Interviewer: The target is archaeal DNA-directed RNA polymerase subunit Rpo6: MSRTLKRYDKYIEAEKKIKIGSIFITRYERSRIIGARALQLAFQASPFIEIPQGVNDPLEIATYELENKMLPITIRRHLPNGTSQDVPVKWLINENY

The starting nanobody, numbered sequentially along its chain, is: QVQLVESGGGLAQAGGSLRLSCAASGRTSSDYVMAWFRQPPGKEREFVAAGSWSGSSTYYADSVKGRFTISRDNAKNTVYLQMNSLKPEDTAVYYCAAVRLRLTPSLDDLSYWGQGTQVTVSS

In silico complex, binder last:
Amino acid sequence: MSRTLKRYDKYIEAEKKIKIGSIFITRYERSRIIGARALQLAFQASPFIEIPQGVNDPLEIATYELENKMLPITIRRHLPNGTSQDVPVKWLINENY
Amino acid sequence: QVQLVESGGGLAQAGGSLRLSCAASGRTSSDYVMAWFRQPPGKEREFVAAGSWSGSSTYYADSVKGRFTISRDNAKNTVYLQMNSLKPEDTAVYYCAAVRLRLTPSLDDLSYWGQGTQVTVSS
């Protein structure tokens, strides 16, 4: 009961805040974020999370940071009429449907 | 701002070689790492190689170590990817990127990307 309600609530909250595009992160957005962050980590940036034991690959660490909503990054989304929204990545749902 | 234009893609045979070029224009600095990514058909974009602005540090994905070499020509403001011993699994659109080493609030200021160049390796 409570876990199902929590999942439903996050979708509702995302729909209230995100005005442009899907409440889900797109494949394009995801790949750009993970790629750039993995590079920062490879050149010795500090992770935003405690790294699970045995995880050393910068790509895995960046993926983990994104999935745990720890990245303080925004994405600018546009409508054809020129309207835009800066969407914090932590608002986006990483699951399809 | 940094503008990036890739070239040098095309068709190659397995075991062959290709050299990609990435011409950079606009503002550049030691705050950026130059990198190559690729997107195979139906897959997410993946890291290939990176080099520091000075060229003193390089990094390669395990799948390309020993086969691919990133280099630069500072006089031309150009970064290269020499791809040797090509395999069919190297088939992808290859993208050049300039990635700011420090975190910024906006993704558009964090990284700059080229349009991509297609590499196809036939068996």

Designer: All structures and effects here are computational predictions, judged at the interface rather than measured.

Interviewer: What does V33H do in the binder's CDR1?

Designer: The starting design has no reliable pose, so V33's contacts are unknown. The mutation is computed to be unfavorable. The variant cannot be placed reliably either, leaving the reason open.

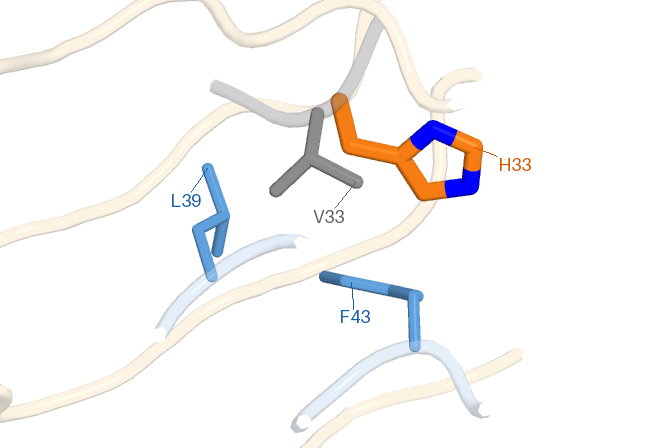
V33H near target L39 and F43, with the old side chain gray, the new one orange and target residues blue. Dashes in these pictures mark polar contacts in a single prediction; the text follows the consensus of the predictions, so the two can differ.

Interviewer: And L103Y, in CDR3?

Designer: Predicted affinity is essentially unchanged, so the starting design remains the baseline. Neither residue's partners are known.

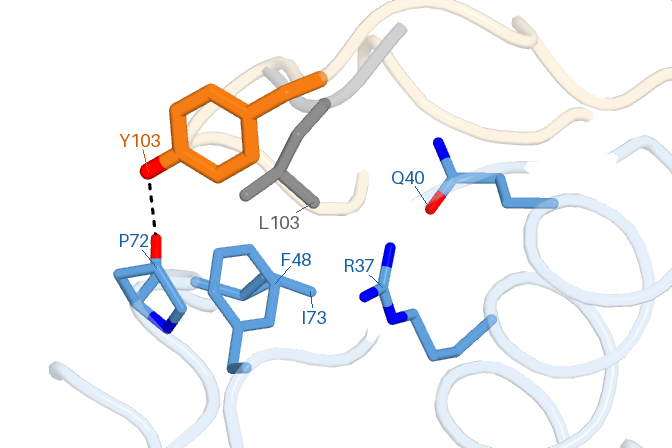
L103Y with target R37, Q40, F48, P72 and I73.

Interviewer: What about lengthening a CDR3 acid with D108E?

Designer: The calculation is indifferent, and the pose remains uncertain.

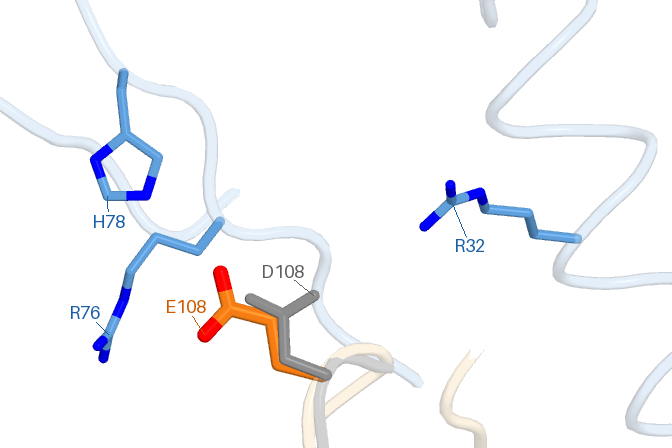
D108E with target R32, R76 and H78.

Interviewer: Does an aromatic ring, V99F, suit that loop?

Designer: It is expected to give a weaker binder, though no trustworthy pose shows why.

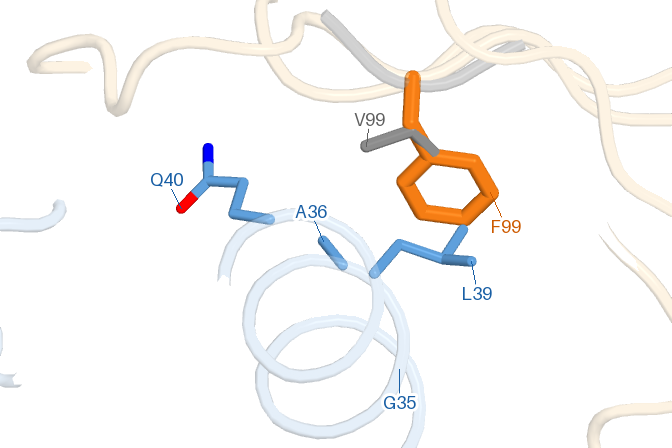
V99F with target G35, A36, L39 and Q40.

Interviewer: How does S52M fare in CDR2?

Designer: It is computed to be neutral, and the binder's placement is still unresolved.

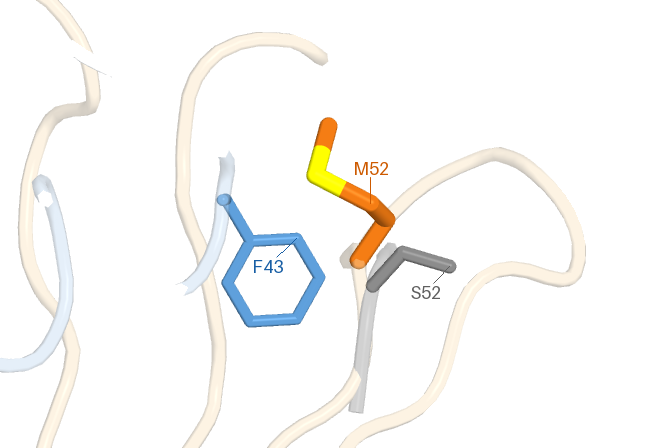
S52M with target F43.

Interviewer: And L101S+L107I in CDR3?

Designer: The calculation disfavors the pair. Without a dependable structure or separate variants, neither mutation can be singled out.

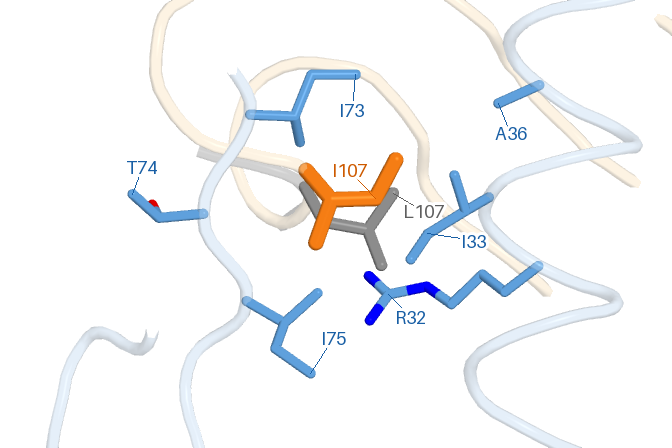
L107I with target R32, I33, I73 and T74.

Interviewer: What happens with S106L, also in CDR3?

Designer: The serine has no assignable contacts. Predicted affinity increases greatly, and this variant becomes the baseline. A credible pose emerges, with binder L106 against target strand residues T74 and R76. Leucine plausibly covers their nonpolar portions, which serine is too small and polar to do.

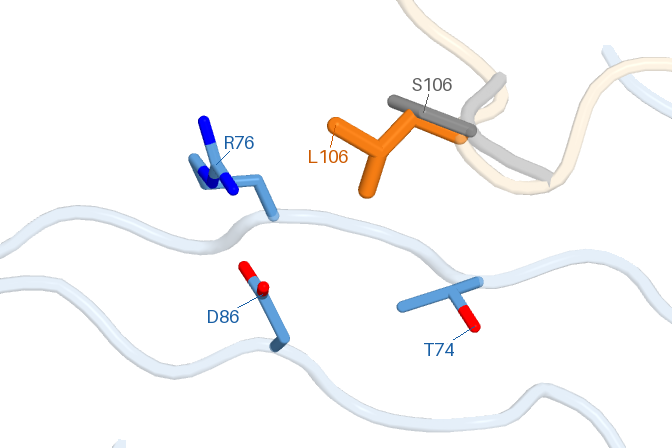
S106L with target T74, R76 and D86.

Interviewer: From that baseline, what does V33H+L107F do?

Designer: Binder V33 touches target F43, while binder L107 rests on target R32 and I33 and forms a backbone hydrogen bond with T74. The variant is far less likely to bind, by the model. Histidine adds target L39 and phenylalanine adds A36 and I73, but binder F37 loses target L39, and binder L101 loses target Q40 and F43. The larger side chains may displace their neighbors.

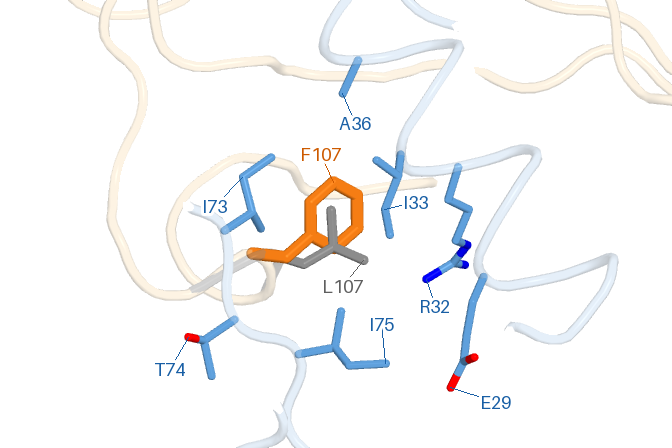
L107F with target R32, I33, A36, I73 and T74.

Interviewer: And L107F alone?

Designer: Replacing that leucine, against target R32, I33 and T74, is computed to be unfavorable. The ring again adds target A36 and I73. However, binder D108 loses its salt bridge to target R32, binder L110 leaves target A36, and binder L101 loses its bond to target Q40. The ring probably crowds an already filled site.

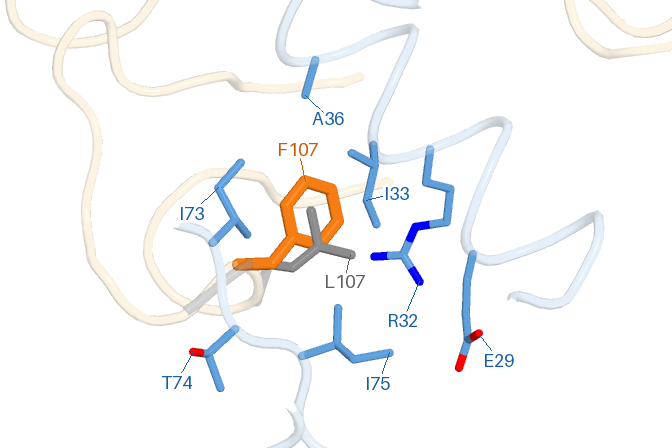
L107F with target R32, I33, A36 and I73.

Interviewer: What about V33H+Y59M?

Designer: Both original residues touch target F43, and Y59, in the binder's CDR2, also meets target A42. Predicted affinity decreases sharply. Histidine retains F43, but methionine keeps only A42, and binder S57 also loses F43. Poorer coverage of that ring may be responsible, though each mutation's share is unclear.

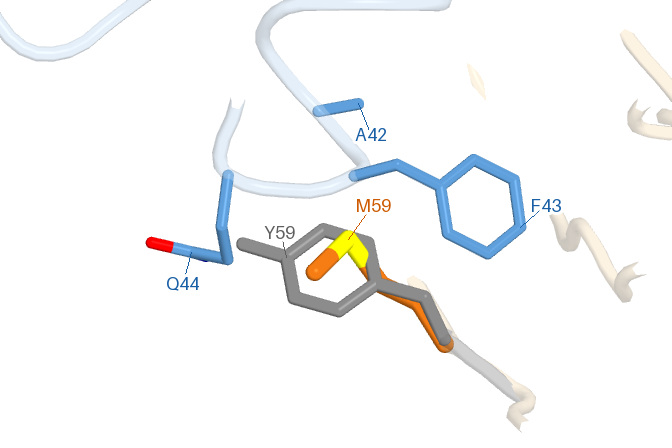
Y59M with target A42, F43 and Q44, the old binder overlaid on the new pose.

Interviewer: And L110E, in CDR3?

Designer: Binder L110 rests against A36 in a target helix. The variant is expected to be a much weaker binder. It no longer has a reliable pose, so glutamate's contacts are unknown, but a charged side chain is probably a poor match for the nonpolar spot that leucine covers.

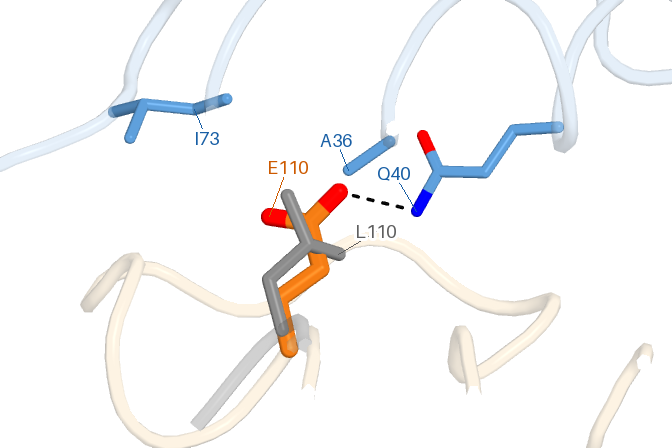
L110E with target A36, Q40 and I73.

Interviewer: What does V33H do by itself on this baseline?

Designer: Exchanging the valine that lies against target F43 is strongly disfavored by the calculation. Histidine still touches F43, but binder Y59 and L101 no longer do, and a new salt bridge from binder E44 to target R30 does not compensate. A compact, nonpolar residue seems to let its neighbors close around the ring.

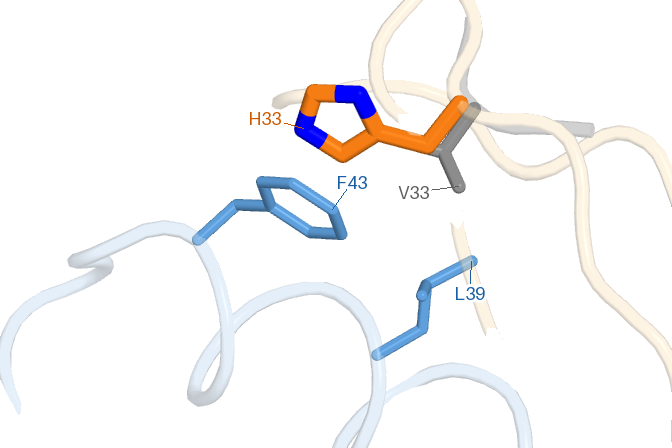
V33H with target L39 and F43.

Interviewer: And L101R?

Designer: Binder L101 contacts target F43, and its backbone hydrogen-bonds to target Q40. The variant is expected to be a stronger binder and becomes the baseline, retaining S106L. Arginine instead hydrogen-bonds to the backbone of target F43. Its long side chain and polar tip probably suit an available carbonyl near the helix end.

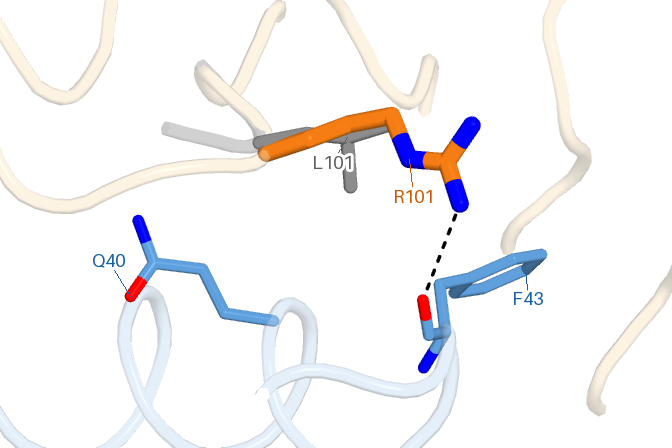
L101R with target Q40 and F43.

Interviewer: How does T58V+L107V compare?

Designer: Binder T58, in CDR2, only grazes target F43, while binder L107 holds target R32, I33 and T74. Predicted affinity holds steady, so neither mutation is kept. Binder V58 has no consistent partner, whereas V107 preserves leucine's contacts and adds target I73 and I75. A smaller aliphatic residue appears tolerable there, at least in this pairing.

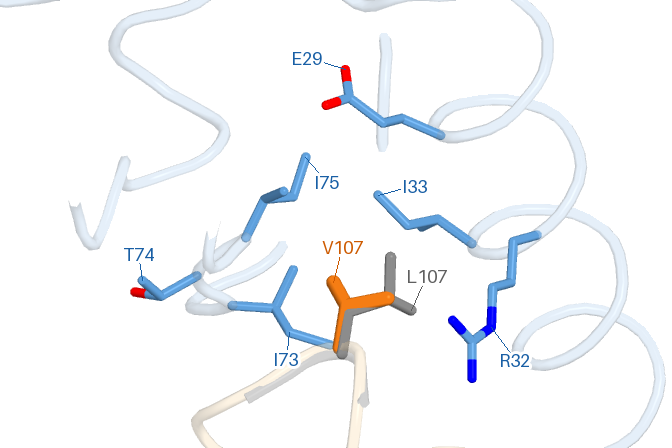
L107V with target R32, I33, I73, T74 and I75.

Interviewer: What about R101T+T104Y in CDR3?

Designer: Binder R101 bonds to the target's F43 backbone, and binder T104 brushes target P72 and I73. The pair is computed to be unfavorable. The new threonine scarcely reaches target Q40, the tyrosine only skims target P72, and binder L110 loses target A36. Losing arginine's hydrogen bond may matter, but that effect is not isolated.

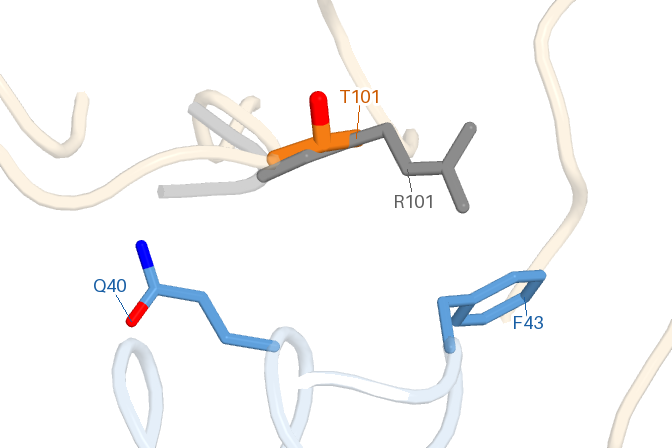
R101T with target Q40 and F43.

Interviewer: And A35Y, in CDR1?

Designer: The alanine makes only glancing contact with target L39. By the model, this variant is less likely to bind. Tyrosine hydrogen-bonds to that leucine's backbone, but binder F47, S57 and Y59 lose target L39, F43 and A42, respectively. Its bulk may pry the surrounding surfaces apart.

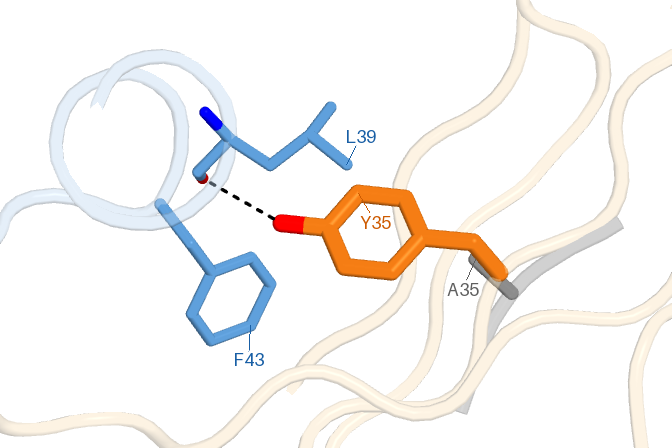
A35Y with target L39 and F43, the old binder overlaid on the new pose.

Interviewer: What does L107F do with R101 in the binder?

Designer: The leucine still sits against target R32 and I33, bonded to T74. This variant is expected to be a much weaker binder. Phenylalanine again reaches target A36 and I73, while binder D108 loses its salt bridge and binder L110 loses target A36. Binder R45 also approaches target R32, so charge repulsion may compound the crowding.

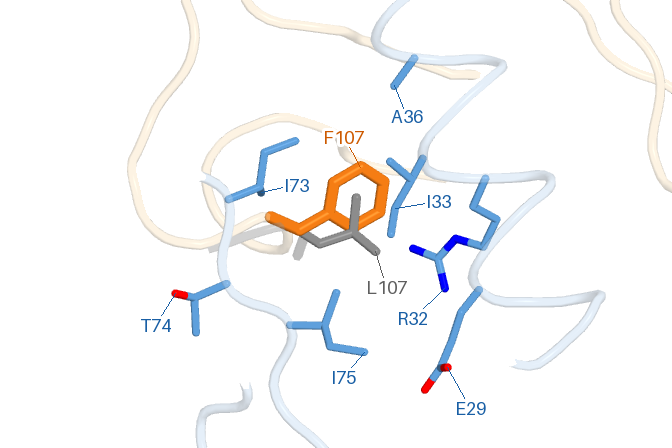
L107F with target R32, I33, A36, I73 and T74.

Interviewer: How does S57D+L103M fare?

Designer: Binder S57, in CDR2, touches target F43, and binder L103 nestles among target Q40, F48, P72 and I73. The calculation favors the pair, and both join the baseline. Aspartate keeps F43, while methionine keeps F48 and I73 and trades the others for target R37. Its flexible chain may fit better between helix and loops, but either mutation could account for the gain.

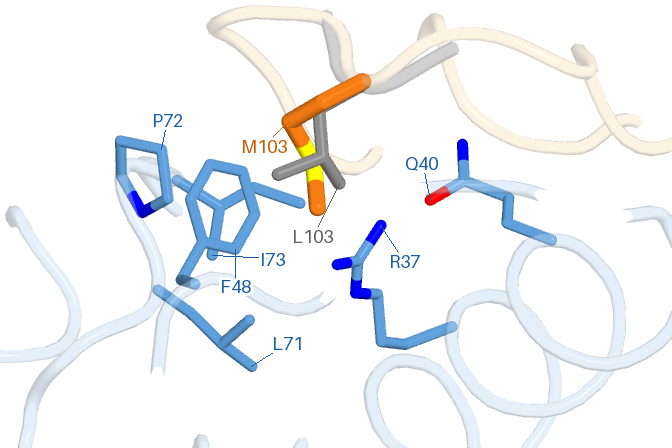
L103M with target R37, Q40, F48, P72 and I73.

Interviewer: And P105V, in CDR3?

Designer: The proline shares a backbone hydrogen bond with target T74. The mutation is computed to be neutral and is not kept. Valine makes the same bond, suggesting that the main chain matters most here.

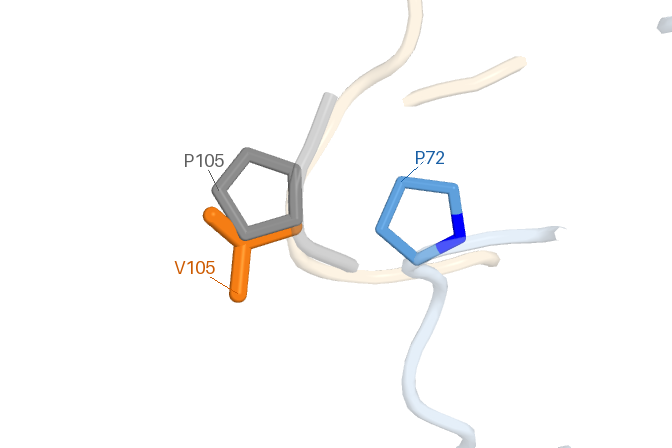
P105V with target P72.

Interviewer: Which design comes out best overall?

Designer: The one carrying S57D+L101R+L103M+S106L: QVQLVESGGGLAQAGGSLRLSCAASGRTSSDYVMAWFRQPPGKEREFVAAGSWSGSDTYYADSVKGRFTISRDNAKNTVYLQMNSLKPEDTAVYYCAAVRRRMTPLLDDLSYWGQGTQVTVSS

It is expected to be a far stronger binder than the start, with moderate confidence in its predicted interface.

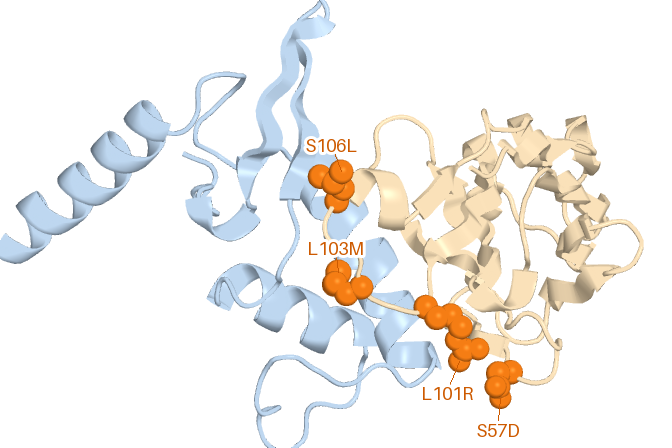
The final complex, with the target pale blue, the binder pale orange and side chains differing from the start as orange spheres.

Interviewer: What does this target want from a binder?

Designer: The predictions favor nonpolar coverage of the target helix bearing A36, L39 and F43. Binder V33 and Y59 help enclose F43, framework F37 and F47 cover L39, and binder V99 and L110 meet A36. Alongside, the backbone of binder positions 105 and 107 pairs with the target strand at T74.

In the binder's CDR3, they favor leucine at 106, an aliphatic residue at 107 and a long hydrogen-bond donor, arginine, at 101. Methionine at 103 is favored together with aspartate at 57. Binder D108 supplies an acid for target R32, while the backbone at 100 and 102 bonds to target Q40.

They disfavor histidine at binder position 33, glutamate at 110, and the aromatic rings tried at 35, 99 and 107. Extra contacts from one bulky residue seem a poor trade when its neighbors lose theirs.